# Editing a nanobody against a rhodanese domain-containing protein

The target was a rhodanese domain-containing protein from Bacteroidota, possibly a single domain of it. All structures and outcomes were computed by prediction rather than measured.

Target sequence: MNHNPSHHSNSPDITAAELHERLKAGEKLSIIDVREPIEFHTHNVGGENIPLGKLTQEPDELPFDEGEEIILICQAGLRSRTAQQILQQNGYTHTRNLKGGLLALRRLGG

Starting nanobody, numbered sequentially along the chain: QVQLVESGGGLVQAGGSLRLSCAASGSIANVYGIGWYRQAPGKQRELVAAIFRSGWINYADSVKGRFTLSRDNAKNTVYLQMNSLKPEDTAVYYCNVEDLGDYWGQGTQVTVSS

Predicted structure:
């Protein structure tokens, strides 16, 4: 008997394709980019720049509601996966990591 | 330009141990993060463990307490000590540095027999 189609419904990830379409549509998104400031200022897709090191030290100073969808972004998904774990431990229950990071998003639309 | 070579895989019985090495061709002192990933056939590559510039180390829940990531600065090498291995740990293991792009080596095969 099939369980729920659970990976899609319960995935802690957002695909680059989904994020690309939502950004293209002008959707207002809660995004945390956990890269270093120099990386963010060079190229970004918006949101708040909160470097991973700051999240490890001050995880409760976020400008987002604990229940809202928070999209976590870094270059390839490594730092943002760690950020996701930190936020989940601090009560942010709807975090989603950009699978493949900005590199994956860039391939979709440049 | 840093290149990474994985080694240390092999065939081991469940409950056994292996130590994987990720040897870099150059300095990795300024990278933002170094991660070990694994990929079983037909599955997506998944993060296993990572060490960041800050010194913070993160482990996937499935390996926490069994795997230990360490670094040897003199050798520009990162190690993954894998203890209490299970058949579900069977995969090709890769290391990568986030900030140097999409380079993926050939990896090292770990096969855990029941």
């Amino acid at each position: 008997m099939n369980h729920n189609p659970s990976h899609h419904s319960n995935s802690p990830d957002i695909t680059a394709a989904e994020l690309h379409e939502r950004l293209k549509a002008g959707e207002k998104l809660s995004i945390i980019d956990v890269r270093e400031p120099i990386e963010f200022h060079t190229h970004n897709v918006g949101g708040e720049n909160i470097p991973l090191g700051k999240l490890t030290q001050e995880p409760d100073e976020l400008p987002f509601d604990e229940g809202e969808e928070i999209i976590l972004i870094c270059q390839a998904g490594l730092r943002s996966r760690t950020a996701q774990q930190i936020l989940q431990q601090n009560g942010y229950t709807h975090t989603r990591n950009l699978k493949g990071g900005l590199l994956a998003l860039r391939r979709l639309g440049g | 330009q840093v290149q990474l070579v994985e080694s240390g895989g092999g065939l081991v019985q469940a409950g056994g141990s292996l130590r994987l090495s990720c040897a870099a061709s150059g300095s990795i002192a300024n990278v933002y993060g170094i991660g070990w990933y694994r990929q079983a056939p037909g599955k997506q590559r998944e993060l296993v463990a990572a060490i960041f510039r800050s010194g913070w180390i993160n482990y996937a829940d499935s390996v926490k307490g069994r795997f230990t990531l360490s670094r040897d600065n003199a050798k520009n090498t990162v190690y993954l000590q894998m203890n209490s291995l299970k058949p579900e740990d069977t995969a090709v293991y890769y290391c990568n540095v986030e900030d140097l792009g999409d380079y993926w080596g050939q990896g090292t095969q770990v096969t855990v027999s029941s």

The site comprised the target's loop from Cys74 to Gly77, the following helix from Leu78 to Gln89, and nearby residues including Glu39, Leu52 and Thr56. The starting nanobody served as the first best design so far.

## Y32F + F52L + W56R

The binder's Tyr32 (CDR1) lay against the target's Glu36, Glu39 and Arg79. In CDR2, Phe52 contacted the target's Leu52, Leu78, Arg79 and Thr82, and Trp56 met Thr82. These edits rendered the binder far less sticky in the prediction. No reliable pose emerged, possibly because leucine covered less of the largely nonpolar patch beneath Phe52.

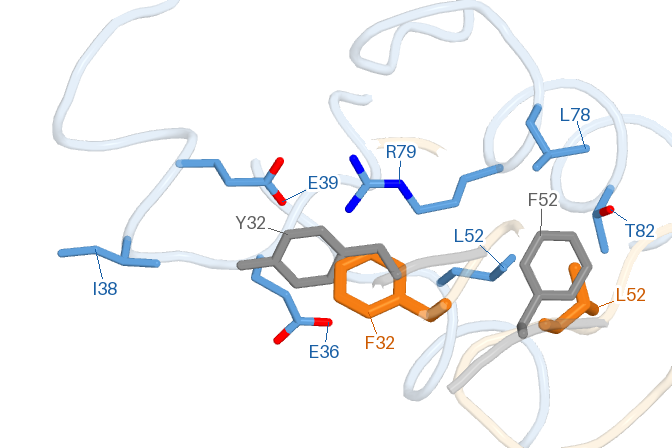
Overlay of F52L and Y32F near target Glu39, Leu52, Leu78 and Arg79, with old side chains gray, new ones orange and target residues blue. Only one of the repeated predictions is pictured each time, with dashes for its possible hydrogen bonds; the text follows the consensus of the predictions, so the two can differ.

## G33L + G35S + G101L

The binder's Gly33 and Gly35 (CDR1) grazed the target's Leu78, and Gly101 (CDR3) grazed Leu103. Predicted binding by this mutant trailed the best design so far by a wide margin. It could not be placed with confidence, perhaps because added side chains crowded the interface.

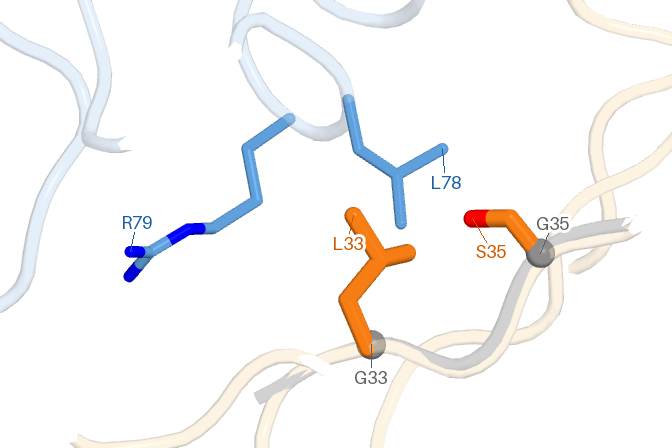
Overlay of G33L and G35S near target Leu78 and Arg79.

## G35A + E98A

The binder's Gly35 skimmed the target's Leu78. Glu98 (CDR3) hydrogen-bonded to the backbone of target Gln75, Ala76 and Arg79 and formed a salt bridge with Arg79. With these edits in place, predicted binding fell sharply. The pose became uncertain, plausibly because alanine lacks the carboxylate that made those bonds.

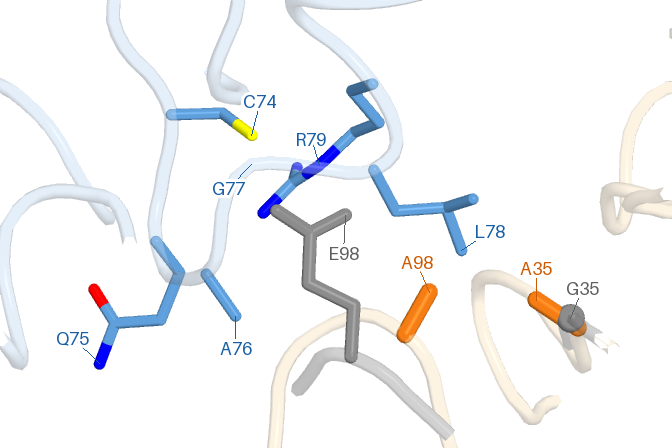
Overlay of E98A and G35A at the target segment from Cys74 to Arg79.

## Y59F + E98T

The binder's Tyr59 (CDR2) brushed the target's Gln85, while Glu98 engaged the loop and Arg79. The edits left the binder far less sticky in the model, with no dependable pose. Threonine is polar, but was probably too short to replace glutamate and carries no charge.

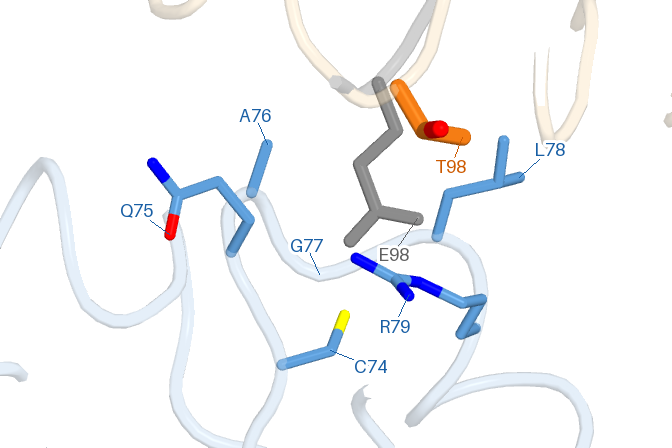
Overlay of E98T at the target segment from Cys74 to Arg79.

## I34V + N58H

The binder's Ile34 (CDR1) lightly touched the target's Leu78, and Asn58 (CDR2) hydrogen-bonded to Thr82 and Gln85. Predicted binding surpassed that of the best design so far, and both edits were kept.

Val34 remained marginal. His58 rested on Thr82 and retained only the Gln85 hydrogen bond. In the binder's framework, Leu47 gained contact with Thr82 and Asp61 a hydrogen bond to Gln89, suggesting a closer fit along the helix.

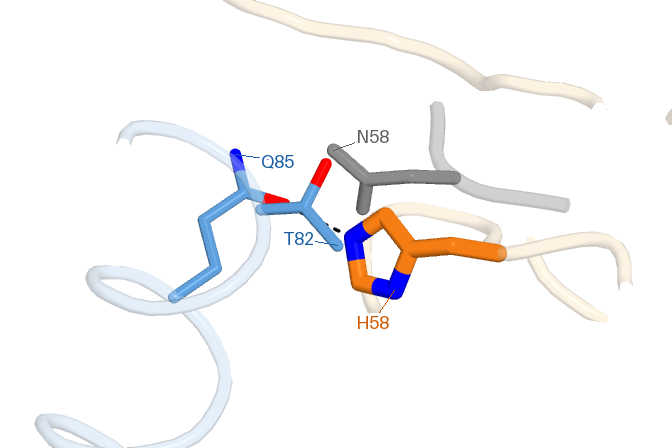
N58H beside target Thr82 and Gln85.

## Y32K + S54D + W56L

The binder's Tyr32 contacted the target's Glu39 and Arg79, Ser54 (CDR2) had no persistent partner, and Trp56 lay on Thr56 and Thr82. With these edits, predicted binding rose, and all were carried forward.

Lys32 lay against Arg79, Asp54 stayed free, and Leu56 met the target's Leu52. Pairing the leucines may have improved hydrophobic packing, though no edit was tested alone.

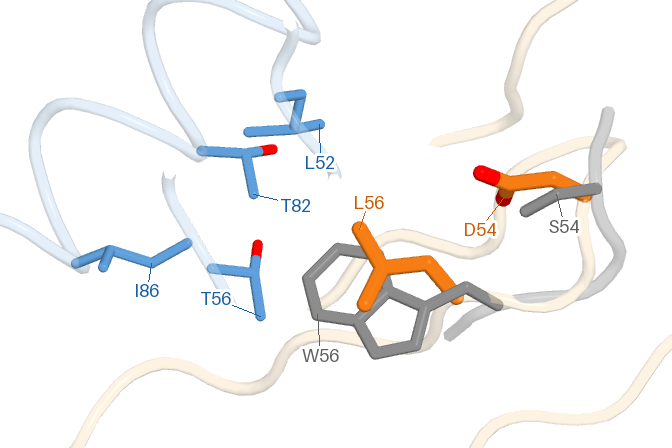
W56L and S54D near target Leu52, Thr56 and Thr82.

## G35L + A50Y

The binder's Gly35 and Ala50 (CDR2) both grazed the target's Leu78, and Ala50 also grazed Thr82. The edits made the binder far less sticky in the prediction. No credible pose was found, suggesting too little room for bulky side chains over Leu78.

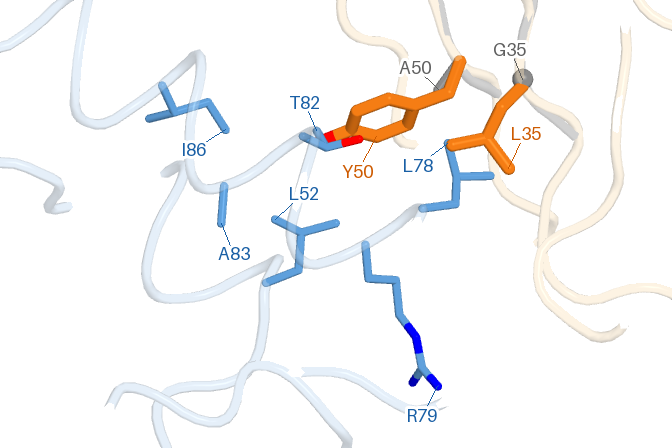
Overlay of A50Y and G35L near target Leu78 and Thr82.

## K32V + V34M + H58N

The binder's Lys32 contacted the target's Arg79, Val34 skimmed Leu78, and His58 lay against Thr82 and Gln85, hydrogen-bonding to the latter. Predicted binding trailed that of the best design so far. Val32 and Met34 kept the same partners. Asn58 preserved the hydrogen bond but no longer packed against Gln85, which may have contributed.

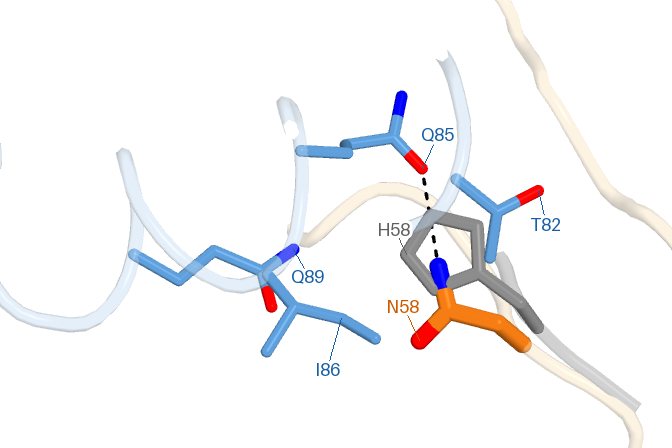
H58N beside target Thr82 and Gln85.

## L56I + H58N

The binder's Leu56 contacted the target's Leu52, and His58 engaged Thr82 and Gln85. With these edits, predicted binding fell steeply.

Ile56 still reached Leu52, while Asn58 again lost the packing against Gln85. The binder's Glu98 lost its hold on Ala76, and Lys32 sat close to the like-charged Arg79. A small shift may thus have disturbed distant contacts.

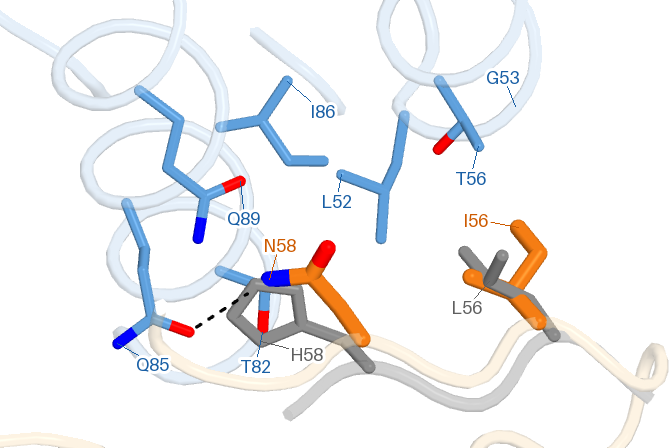
H58N and L56I near target Leu52, Thr82 and Gln85.

## G35Q + F52Y

The binder's Gly35 bordered the target's Leu78, and Phe52 covered Leu52, Leu78, Arg79 and Thr82. The mutant was predicted to be far less sticky and lacked a reliable pose. Glutamine may have crowded Leu78, or the tyrosine hydroxyl may have fitted poorly against the nonpolar patch.

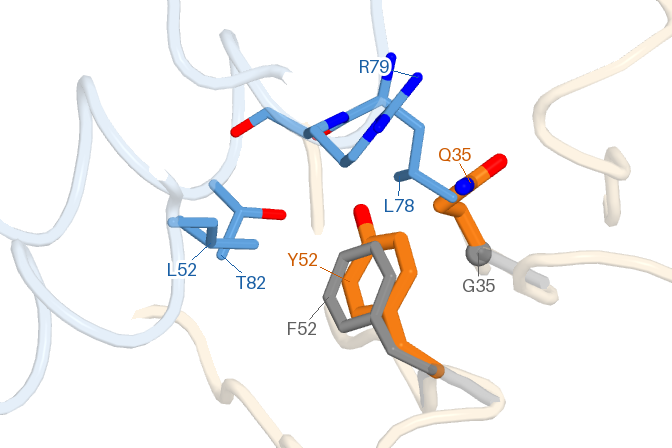
Overlay of F52Y and G35Q near target Leu52, Leu78, Arg79 and Thr82.

## G33S + Y59K

The binder's Gly33 brushed the target's Leu78, and Tyr59 brushed Gln85 and Gln89. Predicted binding fell far short of the best design so far, and the pose was uncertain. Such light contacts did not explain the loss.

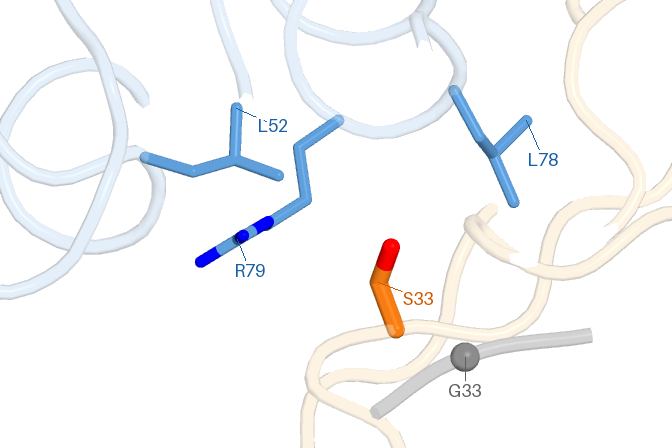
G33S near target Leu52, Leu78 and Arg79.

## K32R + G33D

The binder's Lys32 lay on the target's Arg79, and Gly33 grazed Leu78. With these edits, predicted binding stayed about level, and they were not kept.

Arg32 had no lasting contact, and Asp33 still grazed Leu78. The binder's Asp99 gained contact with Gly77 and a salt bridge to Arg81. This may have offset the loss of Glu98's hydrogen bonds to Ala76 and Leu78 and of framework Tyr37's contact with Leu78.

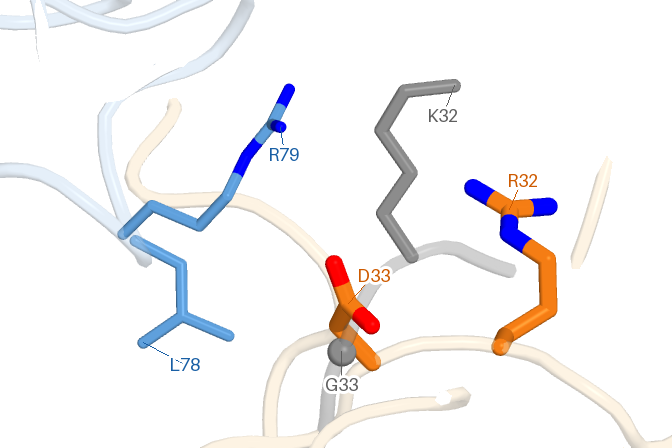
Overlay of K32R and G33D near target Leu78 and Arg79.

## V34M + F52L + H58N

The binder's Val34 skimmed the target's Leu78, Phe52 covered the patch around Leu52 and Leu78, and His58 engaged Thr82 and Gln85. The edits rendered the binder far less sticky in the model, with no trustworthy pose. V34M and H58N had appeared together without abolishing the pose, so losing the Phe52 ring was the likeliest cause.

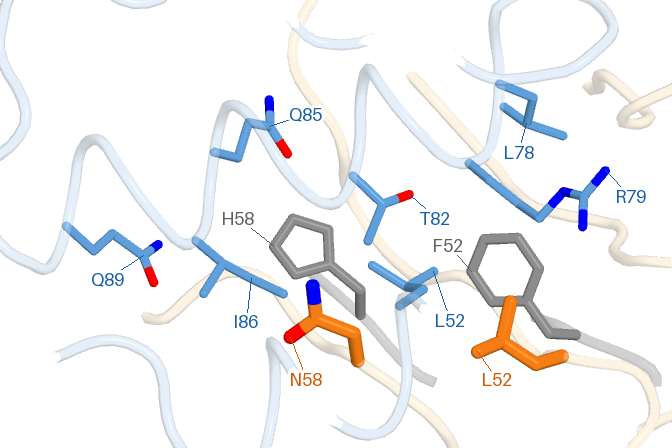
F52L and H58N near target Leu52, Leu78, Thr82 and Gln85.

## Y59V + L100D

The binder's Tyr59 brushed the target's Gln85 and Gln89, while Leu100 (CDR3) had no stable contact. Predicted binding far surpassed that of the best design so far, and both edits were kept.

Val59 made no steady contact. Asp100 formed a backbone hydrogen bond with the target's Gln75, and the binder's Asp102 settled against Ala76. CDR3 may have seated better on the target loop, although the edits were not separated.

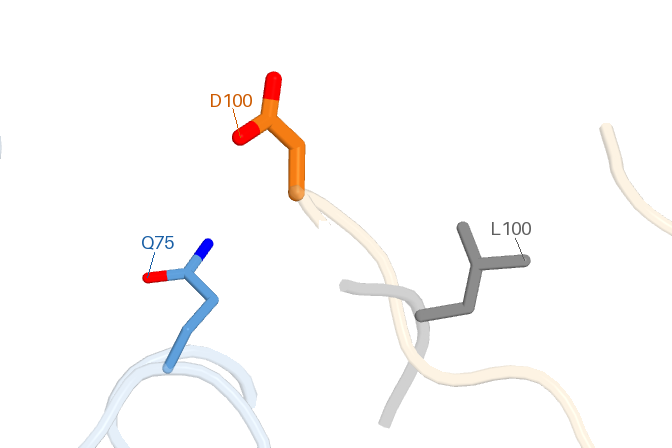
Overlay of L100D beside target Gln75.

## G33R + F52Y + L56M

The binder's Gly33 grazed the target's Leu78, Phe52 occupied its nonpolar patch, and Leu56 contacted Leu52 and Thr56. With these edits, predicted binding fell sharply and no dependable pose remained. The tyrosine hydroxyl was again a suspect, as was repulsion between Arg33 and the target's Arg79.

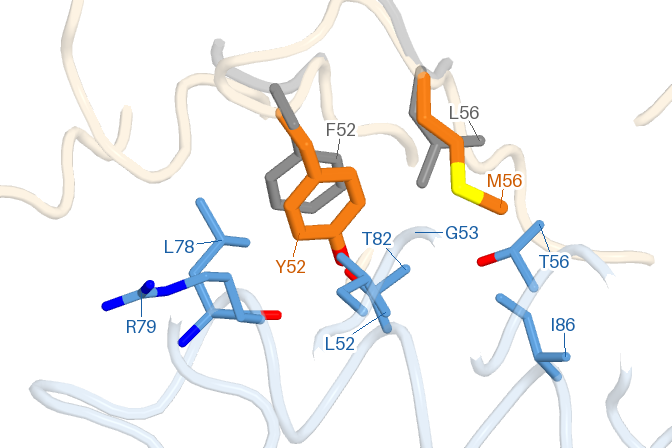
Overlay of F52Y and L56M near target Leu52, Thr56, Leu78 and Arg79.

## L56H + E98W + G101F

The binder's Leu56 lay on the target's Leu52 and Thr56, Glu98 bonded to the loop backbone and Arg79, and Gly101 skimmed Ala76 and Leu103. The mutant was predicted to be far less sticky and could not be placed reliably. Tryptophan probably could neither fit Glu98's position nor replace its bonds.

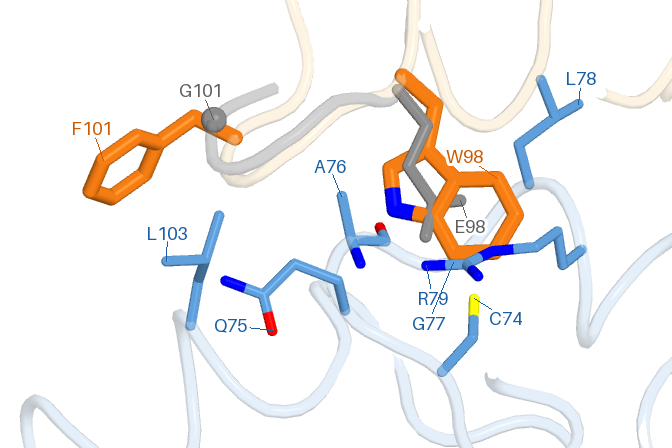
Overlay of E98W and G101F near target Gln75, Ala76, Arg79 and Leu103.

## G35H + F52V + D99K

The binder's Gly35 grazed the target's Leu78, Phe52 spanned Leu52, Leu78, Arg79 and Thr82, and Asp99 (CDR3) brushed Gln75. Predicted binding lagged far behind the best design so far.

His35 pressed on Leu78, Val52 reached only Leu52 and Thr56, and Lys99 had no steady partner. The binder's Leu56 lost Leu52, and Glu98 lost its Gln75 hydrogen bond and Ala76 packing. Lys32 gained a salt bridge to Glu39 but sat near Arg79. The binder appeared to have shifted into a poorer fit.

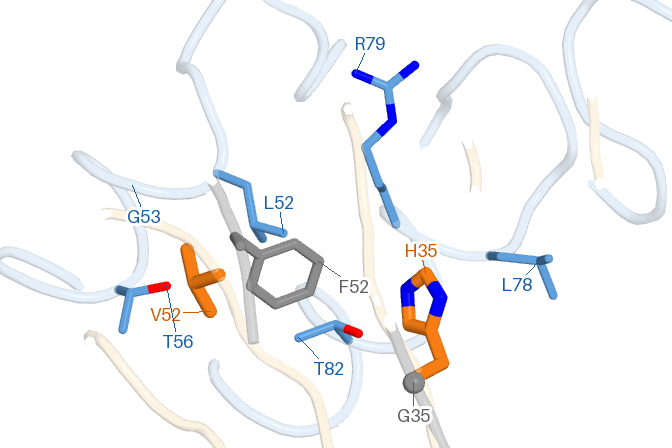
Overlay of F52V and G35H near target Leu52, Thr56, Leu78 and Arg79.

## E98R + D102R

The binder's Glu98 held the target's loop backbone and Arg79, and Asp102 (CDR3) rested on Ala76. With these edits, predicted binding fell steeply, leaving no credible pose. Arginine at 98 would be expected to repel Arg79 and could not accept the backbone's hydrogen bonds.

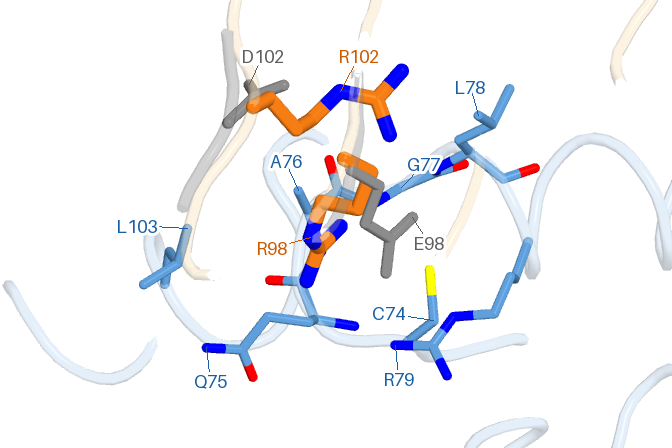
Overlay of E98R and D102R near target Gln75, Ala76 and Arg79.

## The final design

The best design overall carried Y32K + I34V + S54D + W56L + N58H + Y59V + L100D. It had a confidently modelled interface and was predicted to bind far better than the start.

Final sequence: QVQLVESGGGLVQAGGSLRLSCAASGSIANVKGVGWYRQAPGKQRELVAAIFRDGLIHVADSVKGRFTLSRDNAKNTVYLQMNSLKPEDTAVYYCNVEDDGDYWGQGTQVTVSS

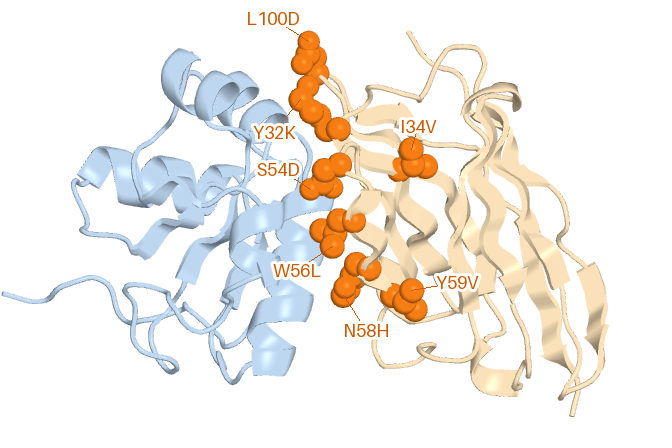
The final complex, with the target pale blue, the binder pale orange and side chains differing from the start as orange spheres.

## What the predictions favored

Because edits came in groups, these preferences remained inferences. The predictions favored glutamate at binder position 98, bonding to the target backbone at Gln75, Ala76, Leu78 and Arg79 and pairing with Arg79's charge. They also favored phenylalanine at 52, covering the target's Leu52, Leu78, Arg79 and Thr82.

Around this core, they favored leucine at 56 against the target's Leu52 and histidine at 58 against Thr82 and Gln85. Aspartate at 100, beside Gln75, came with valine at 59 in the largest predicted gain. Framework Tyr37, Leu47 and Asp61 supported the helix contacts but were never edited.

The changes to avoid were replacing Glu98 or Phe52, even with tyrosine at 52, and adding a side chain at Gly35, beside the target's Leu78. Every mutant with such an edit was predicted to bind far worse. Position 33 was less clear, since aspartate was tolerated alongside K32R.